Substitutions in a nanobody designed against the enamine deaminase RidA

The target is the enamine deaminase RidA from unclassified Chloroflexota, possibly a single domain of the protein.

Target sequence: MPDRQLYSTRTKWEFQIGYSRAVRDGEHVRLAGTAGLDDNGAPVPGGAAAQMRRAFEIAERALKEVGARFEDVVMTRIYVKDATDIMDVSVVHGEVFRDIRPATTIVQAGFVDPGILVEIEMEALVRH

Starting nanobody (VHH), numbered sequentially along the chain rather than by an antibody scheme: EVQLVESGGGLVQAGGSLRLSCVASGINIKSYSMAWYRQPPGNERDWVATIIRRAISYADSVKGRFTVSRDNAKNTLYLQMNSLEPEDTATYYCWDNYHDIWGQGTLVTVSS

Structure prediction before any mutation:
Amino acid sequence: MPDRQLYSTRTKWEFQIGYSRAVRDGEHVRLAGTAGLDDNGAPVPGGAAAQMRRAFEIAERALKEVGARFEDVVMTRIYVKDATDIMDVSVVHGEVFRDIRPATTIVQAGFVDPGILVEIEMEALVRH
Amino acid sequence: EVQLVESGGGLVQAGGSLRLSCVASGINIKSYSMAWYRQPPGNERDWVATIIRRAISYADSVKGRFTVSRDNAKNTLYLQMNSLEPEDTATYYCWDNYHDIWGQGTLVTVSS
Repeated sequence: MPDRQLYSTRTKWEFQIGYSRAVRDGEHVRLAGTAGLDDNGAPVPGGAAAQMRRAFEIAERALKEVGARFEDVVMTRIYVKDATDIMDVSVVHGEVFRDIRPATTIVQAGFVDPGILVEIEMEALVRH
Repeated sequence: EVQLVESGGGLVQAGGSLRLSCVASGINIKSYSMAWYRQPPGNERDWVATIIRRAISYADSVKGRFTVSRDNAKNTLYLQMNSLEPEDTATYYCWDNYHDIWGQGTLVTVSS
């Protein structure tokens, strides 16, 4: 029987609205949109590049908890608040993914928390 | 088995430099996030820097003075510490985020 694995970062919001940070169902892994937040839930200082690096740190933990790694990532979706930050977040993405080369979408988007400058989703495929 | 061994700590005068090493075995360090933490005497462990493949982040207190690098051939993570201050006195640990494995630490003492 395939097991669905759920990963949560233990925020009250995750339980109250019924979402997970990561979900694995068989070989398929999906990470919810991940922002560059410190341990208190506040966006880290240093701009969009700094937030992107923090988001990748959080995303790697989420991938680990469902048995995946960056090498398994096949799709990234990057949401950027200001178009002037697209280059900076793309450089960080390349620092992590240039040898993995997932399918990638980058778009401008608004965020509920105005301090968030970038958010990233990922899909991974873990082969047996 | 994953193991991390730090070295390079010691006594140094304020304004001086040290390079710490973290030698890994059981993993290829280029594949996983690694970090440096430090624990000042009598205090909690503080984050210093993280490297995620090629992406590097630093705590504000060390930015511009400390540099993380690695040598994949030697499977070694480095922390180059310049312009050291007495407040940098701590035991420094390397950490493998993916496996949640810590080294034993190396003591750095910065004298005024």

Nothing here is measured at the bench, and all structures and effects on binding are computed predictions.

1. The substitution S57R, in CDR2 of the binder, gives a better predicted binder than the starting design. The serine only grazes target R53, whereas the arginine lies along target R53 and R54 and forms a salt bridge with target E57. Binder T50 also comes to rest against E57, while binder N97 loses its packing against target R61. The longer reach and the new charge pair probably outweigh the cost of placing a positive group near target R54. This variant becomes the running best.

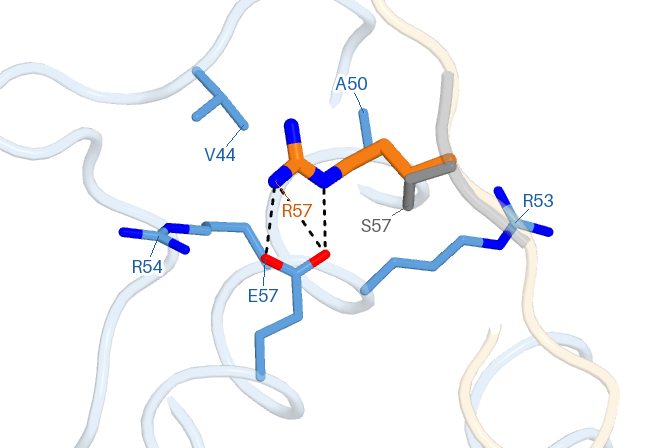
S57R beside target V44, A50, R53, R54 and E57, with the old side chain in gray, the new one in orange and the target's residues in blue. Throughout, dashed lines are the polar contacts of just the one model drawn; a bond that most other predictions lack is treated as absent in the text.

2. With R54G in CDR2, the variant ranks lower than the running best. Binder R54 makes a backbone-to-backbone hydrogen bond with target E95 and rests against E95 and R98, despite sharing the latter's charge. Glycine keeps the hydrogen bond but gives up the packing. Elsewhere, binder R53 gains contact with target F70, and binder N97 loses a backbone hydrogen bond to target R61. Removing the like charge brings no net benefit, perhaps because glycine offers no side chain to meet E95 and makes the loop more flexible. R54 is kept.

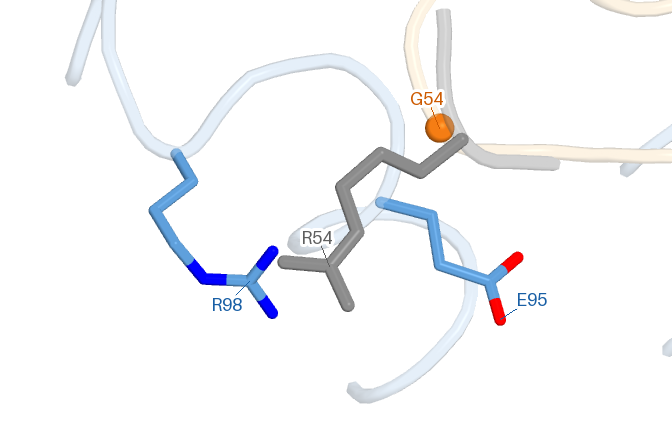
R54G in close-up with target E95 and R98.

3. The combination of Y32N, I52L, W95F and Y98Q scores above the running best. In CDR1, Y32 donates or accepts a hydrogen bond with target R69, whereas N32 only brushes target E60. In CDR2, L52 keeps the isoleucine's contacts with target F56, E57 and F70 and exchanges V96 for E60. In CDR3, F95 lacks even the tryptophan's slight contact with target R61. Q98 retains a backbone hydrogen bond to target K64 but gives up the tyrosine's packing against E60, K64 and R69 and its hydrogen bond to the backbone of A68.

Among unchanged binder residues, D100 gains salt bridges with target R61 and K64. R53 loses contact with target I100, and I56 and N97 lose hydrogen bonds to target R53 and E60, respectively. Smaller side chains may let CDR3 settle with its aspartate nearer the basic residues of the target helix, but no single substitution can be credited. All four are carried forward.

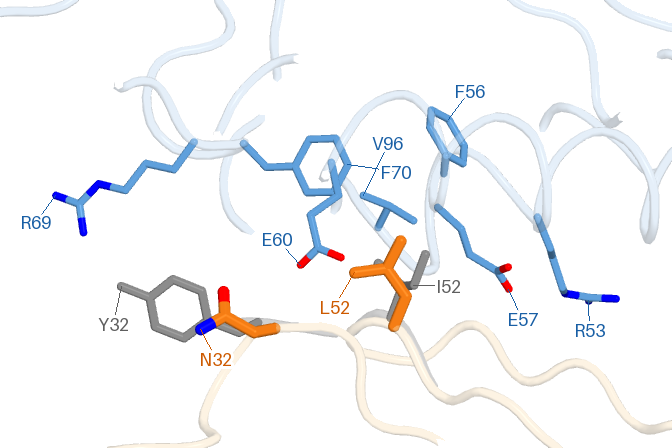
I52L and Y32N among target R53, F56, E57, E60, R69, F70 and V96.

4. A55L, in CDR2, is predicted to destabilize the complex severely. The alanine sits against target R53 and E95, and with leucine in its place the nanobody has no reliable predicted position on the target. The likely reason is that the space between these helical residues admits a methyl group but not a larger, branched side chain. A55 stays.

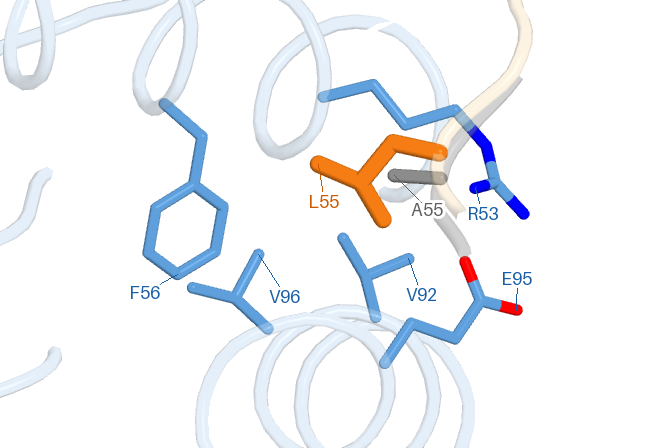
A55L with target R53, F56, V92, E95 and V96.

5. A variant carrying S31F, N32Y, R54G and R57S ranks far lower than the running best. The CDR1 substitutions change little at the interface: position 31 still just reaches target E60 and E71, and position 32 still skims E60. In CDR2, G54 keeps the backbone-to-backbone hydrogen bond with target E95. It loses a further hydrogen bond to that backbone, the packing against E95 and R98, and the salt bridge that binder R54 now makes with target D99. S57 gives up the salt bridge with target E57 and is left grazing target R53. Binder D100 also parts from target K64. Variants 1 and 2 point to the loss of the arginines as a probable cause, although the shares cannot be separated here. None of these substitutions is adopted.

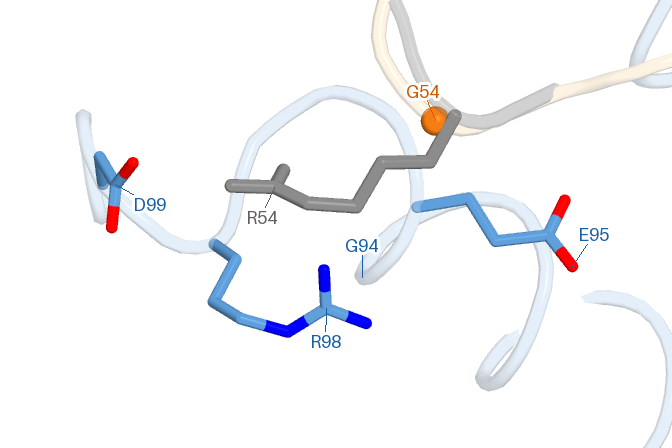
R54G near target G94, E95, R98 and D99.

6. N28D, in CDR1, scores about level with the running best. Neither asparagine nor aspartate makes lasting contact with the target, so the added negative charge presumably has no partner to attract or repel. N28 is retained.

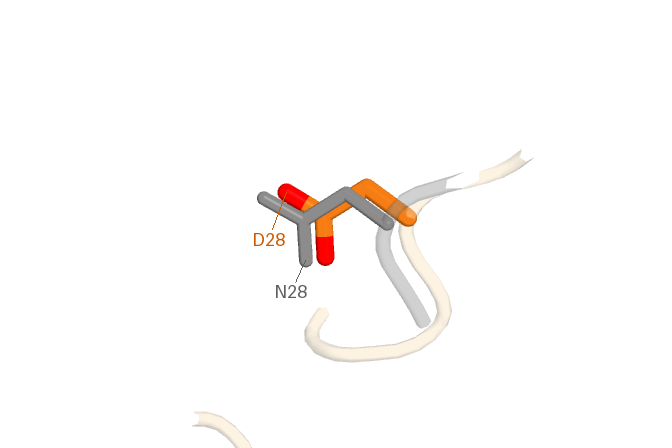
N28D, with no target residue near enough to be drawn.

7. The CDR1 substitution I29L leaves the ranking essentially unchanged. Both hydrophobic side chains stay clear of the target. Binder N97 gains a backbone hydrogen bond to target K64, but this brings no evident predicted advantage. The running best keeps I29.

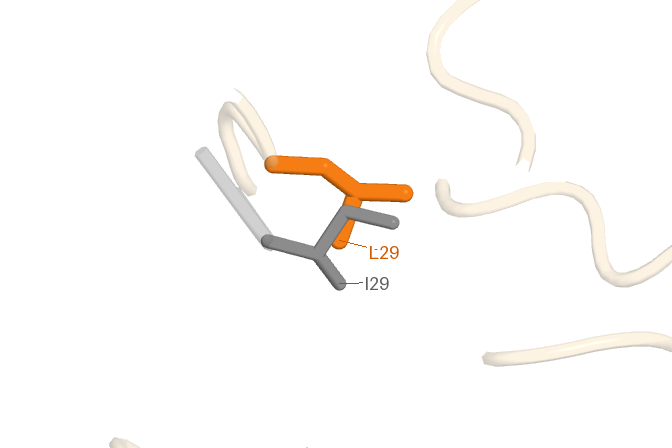
I29L, shown without target residues because none lies close by.

8. Together, S31T, N32Q, S33N and L52Q give a much poorer predicted binder. The variant cannot be placed on the target with confidence, so only the original contacts can be described. Binder S31 and N32 lie at the fringe of the interface, but S33 hydrogen-bonds to target E60 through both backbone and side chain, and L52 fits against target F56, E57, E60 and F70. Asparagine may disturb the geometry at E60, and glutamine would put a polar amide against aromatic rings. Either could contribute, and the set is discarded.

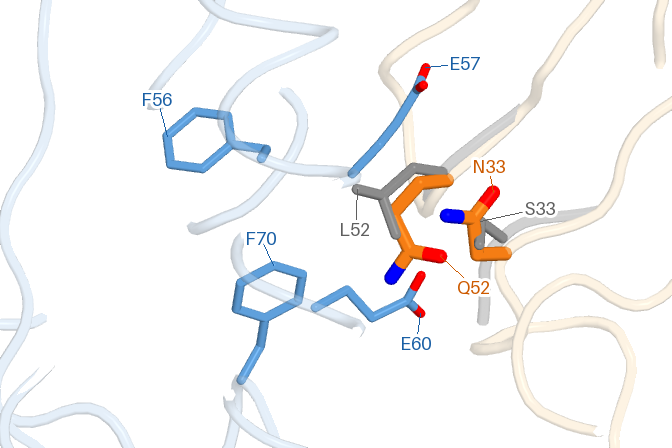
L52Q and S33N laid onto the earlier design's pose, with target F56, E57, E60 and F70.

9. R54A, in CDR2, ranks about the same as the running best. Alanine preserves the backbone-to-backbone hydrogen bond with target E95 and still nestles against that residue. It loses the further hydrogen bond to the E95 backbone, the contact with target R98 and the salt bridge with target D99, and it removes the positive charge next to R98. These losses and the relief from repulsion may roughly cancel. Since glycine fares worse in variant 2, albeit in an earlier design, the useful part of this residue seems to be its backbone and first side-chain carbon. R54 remains in the running best.

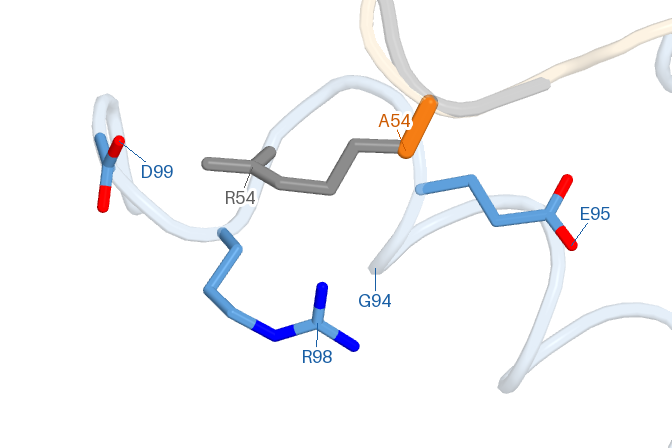
R54A alongside target G94, E95, R98 and D99.

10. The reversion R57S scores far below the running best. The serine makes only glancing contact with target R53 and E57, in place of the arginine's salt bridge with E57 and its packing along target R53 and R54. Binder A55 also loses contact with target E95. New contacts from binder R53 to target I100 and from binder N97 to target K64 do not compensate. This variant isolates one of the substitutions in variant 5 and agrees with variant 1, suggesting that arginine 57 anchors this edge of CDR2. It is kept.

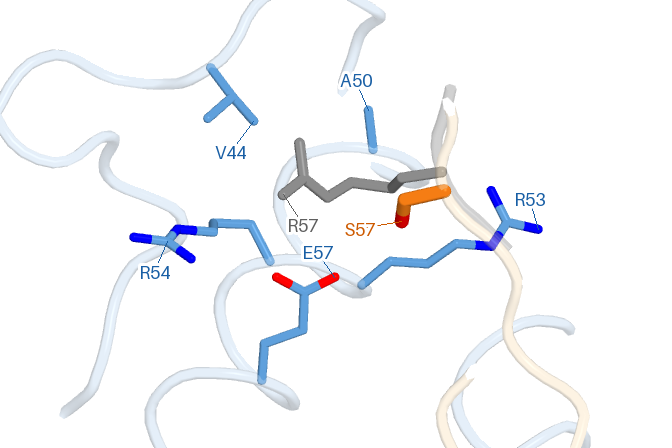
R57S with target V44, A50, R53, R54 and E57.

11. The set N32Y, L52H, N97Q and D100H is predicted to destabilize the complex greatly. No dependable binding geometry emerges. In the running best, binder N32 is marginal, L52 meets target F56 and F70, N97 makes a backbone hydrogen bond to target R61, and D100 pairs with target R61 and K64. Histidine is more polar and rigid than leucine at position 52, and at position 100 it lacks the negative charge needed for salt bridges to basic residues. Both are plausible causes, though neither is isolated, and the running best is unchanged.

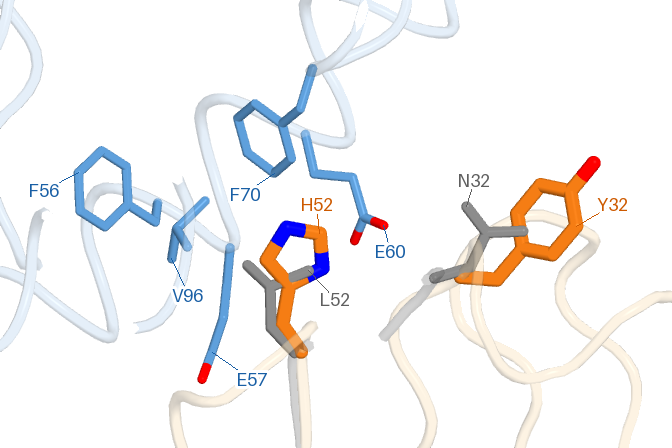
L52H and N32Y superposed on the earlier design's pose, with target F56, E57, E60, F70 and V96.

12. With L52D, R53K, I56S and R57N, all in CDR2, the variant ranks far lower. Its placement on the target is uncertain. Aspartate at position 52 would bring a negative charge into a partly aromatic site flanked by target E57 and E60. Asparagine at 57 cannot form the salt bridge with E57. Lysine keeps the charge of binder R53 but may not reproduce its pairing with target E71 or its contact with target V96, while binder I56 has only a slight contact with target R53 to lose. The chemistry makes positions 52 and 57 the likelier culprits, and nothing is carried forward.

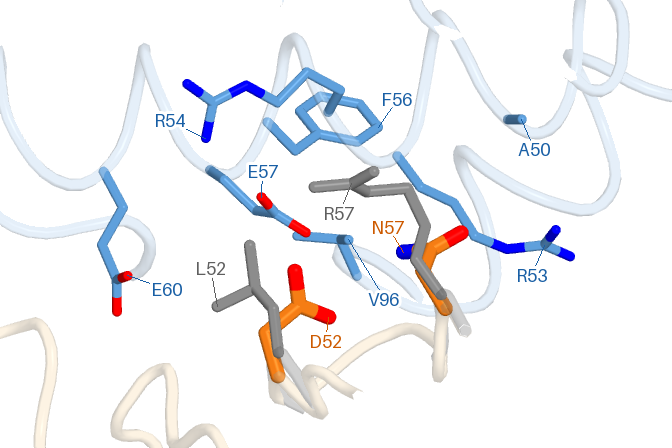
R57N and L52D placed on the earlier design's pose, with target A50, R53, R54, F56, E57, E60 and V96.

13. D100I, in CDR3, yields a far poorer predicted binder. The aspartate forms salt bridges with target R61 and K64, which lie about a turn apart on the same helix, and the isoleucine variant finds no well-defined position on the target. Loss of charge pairing could explain this, as could the bulk of a branched hydrophobic group beside charged residues. D100 is retained.

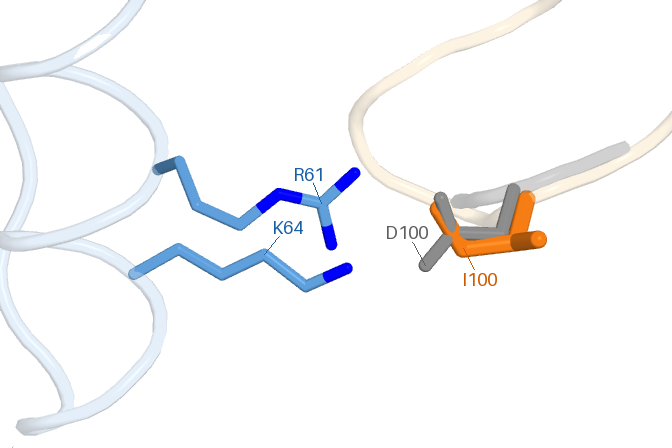
D100I laid onto the earlier design's pose, next to target R61 and K64.

14. The CDR2 substitution R54Y scores far below the running best. The arginine's contacts with target E95, R98 and D99 give way to a complex too uncertain to interpret. Because alanine is tolerated here, the missing salt bridge with D99 is unlikely to be the explanation. More probably, a rigid ring cannot bend away from the target as arginine does, and it obstructs the close backbone approach to E95. R54 stays.

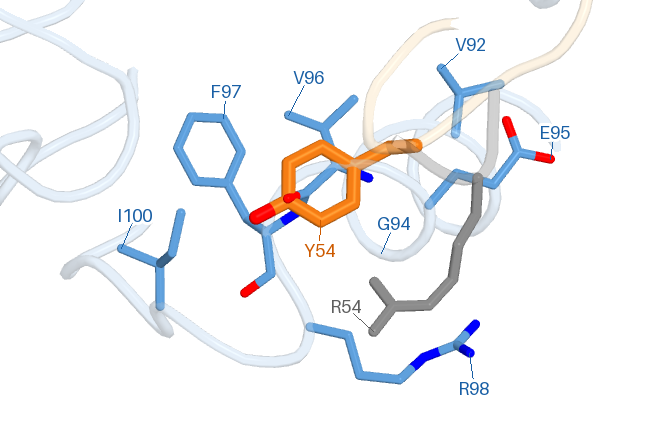
R54Y set on the earlier design's pose, with target V92, G94, E95, V96, F97, R98 and I100.

15. L52P, also in CDR2, is predicted to destabilize the complex markedly. Leucine fills the site formed by target F56, E57, E60 and F70, whereas the proline variant has no trustworthy docked arrangement. Proline is nonpolar but short, and it restricts the backbone. It may therefore both underfill the site and distort the loop that presents binder residues 53 to 57. Leucine is kept.

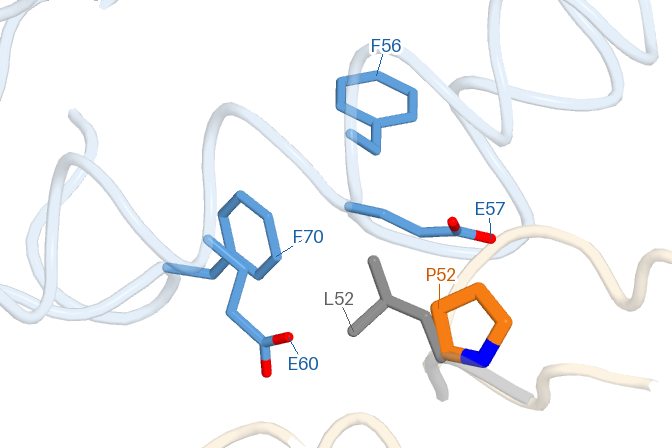
L52P overlaid on the earlier design's pose, with target F56, E57, E60 and F70.

16. D100S, in CDR3, ranks far lower than the running best. Serine cannot replace the aspartate's salt bridges with target R61 and K64, and the orientation of the nanobody again becomes uncertain. A small polar residue thus fares badly, as does the larger hydrophobic one in variant 13, which suggests that the negative charge is what this position supplies. D100 remains.

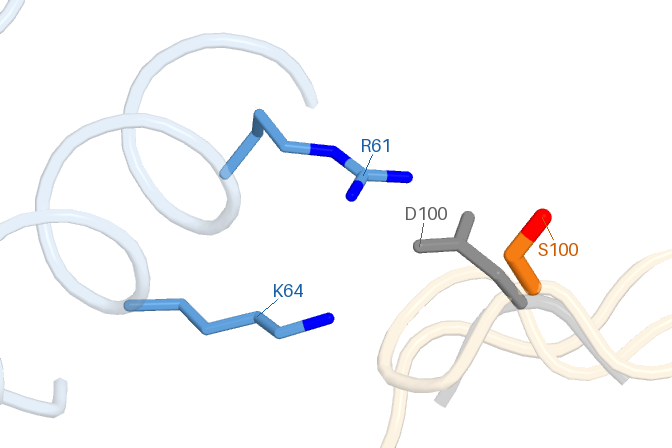
D100S on the earlier design's pose, beside target R61 and K64.

17. On its own, the CDR1 substitution S33N makes a much poorer predicted binder. Serine hydrogen-bonds to target E60 through its backbone and hydroxyl group, and with asparagine no convincing complex is modelled. Asparagine can also donate hydrogen bonds, but its greater length probably does not fit where the backbone lies so close to the glutamate. This substitution could by itself account for the result of variant 8, although it does not clear the others made there. S33 is kept.

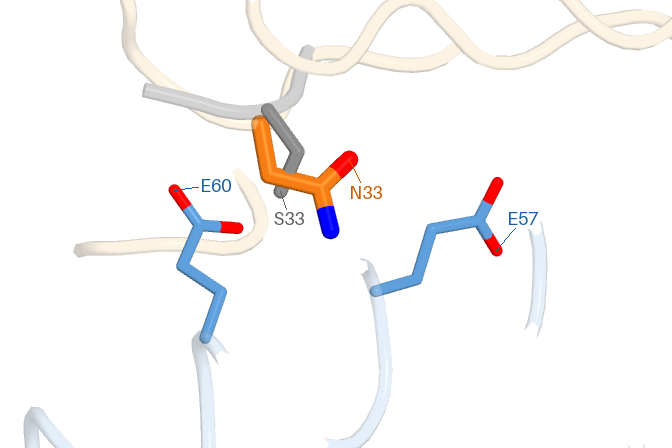
S33N laid onto the earlier design's pose, with target E57 and E60.

18. A variant combining N32K, S33T, R53F and R57P scores far below the running best. The prediction settles on no clear binding mode. Binder N32 has little contact to lose, but threonine at 33 adds a methyl group close to the hydrogen bonds with target E60. Phenylalanine at 53 removes the charge that pairs with target E71, and proline at 57 removes the one that pairs with target E57 while constraining the backbone. The individual effects are unresolved, and the set is not adopted.

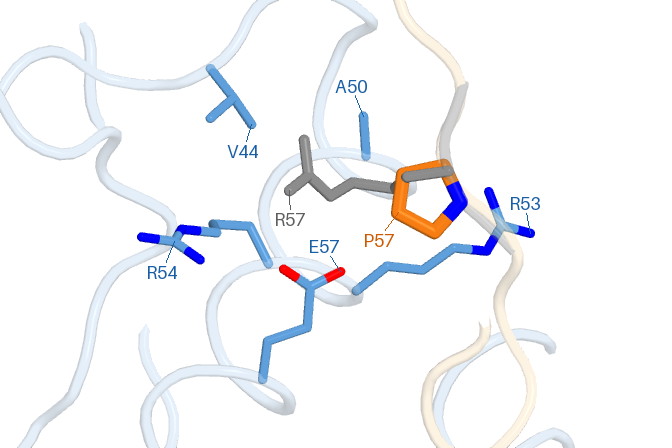
R57P superposed on the earlier design's pose, with target V44, A50, R53, R54 and E57.

19. With M34I, in CDR1, the variant ranks higher than the running best. Neither methionine nor isoleucine makes steady contact with the target, so direct contacts do not explain the gain. Elsewhere, binder R53 comes to lie against target F70, binder Q98 against target E60 and binder H99 against target K64. Binder D100 loses its salt bridge with K64 but keeps the one with target R61. This position usually points into the core of a nanobody, and isoleucine may subtly adjust how the loops are held. M34I is carried forward.

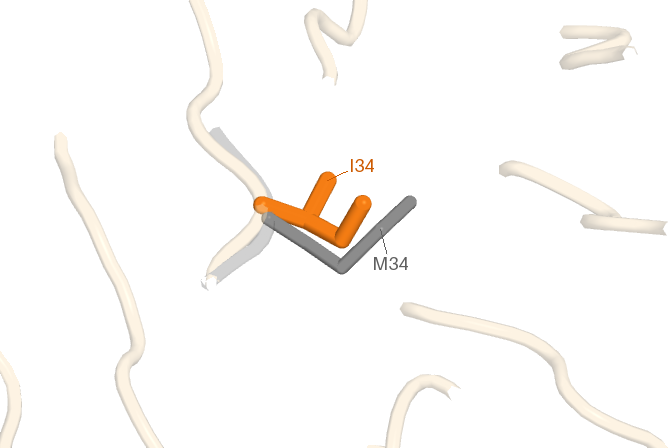
M34I, with no target residue within range of the close-up.

Variant 19 is the best design overall. It differs from the start by Y32N, M34I, I52L, S57R, W95F and Y98Q. It is a far better predicted binder than the starting nanobody, and its interface is modelled with confidence.

Final sequence: EVQLVESGGGLVQAGGSLRLSCVASGINIKSNSIAWYRQPPGNERDWVATILRRAIRYADSVKGRFTVSRDNAKNTLYLQMNSLEPEDTATYYCFDNQHDIWGQGTLVTVSS

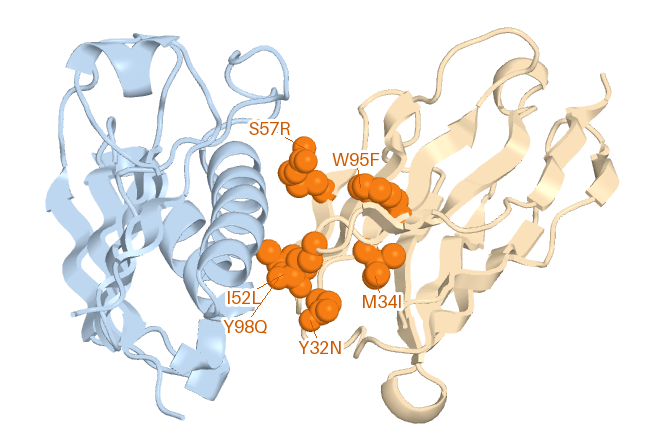
The whole final complex, with the target in pale blue, the binder in pale orange and the side chains that differ from the start as orange spheres.

Against this target, the predictions favor a binder that matches the alternating charges of the helix bearing target E57, E60, R61 and K64. The best-supported choices are arginine at binder position 57 to pair with E57, serine at 33 to hydrogen-bond with E60, and aspartate at 100 to pair with R61, its link to K64 appearing dispensable. Between them, position 52 suits an aliphatic residue such as leucine or isoleucine against target F56 and F70. Binder R53 adds a salt bridge to target E71, although it is never varied alone. Beside target E95, position 54 accepts arginine or alanine, and position 55 appears to need a small side chain. Away from the contact surface, isoleucine is favored over methionine at 34, and conservative changes at 28 and 29 make little difference.

The predictions argue against removing the charge at binder position 57 or 100, lengthening the serine at 33, putting proline at 52, using glycine or tyrosine at 54, and enlarging 55 to leucine. Polar residues at 52 also look unfavorable, but they appear only in combination with other substitutions.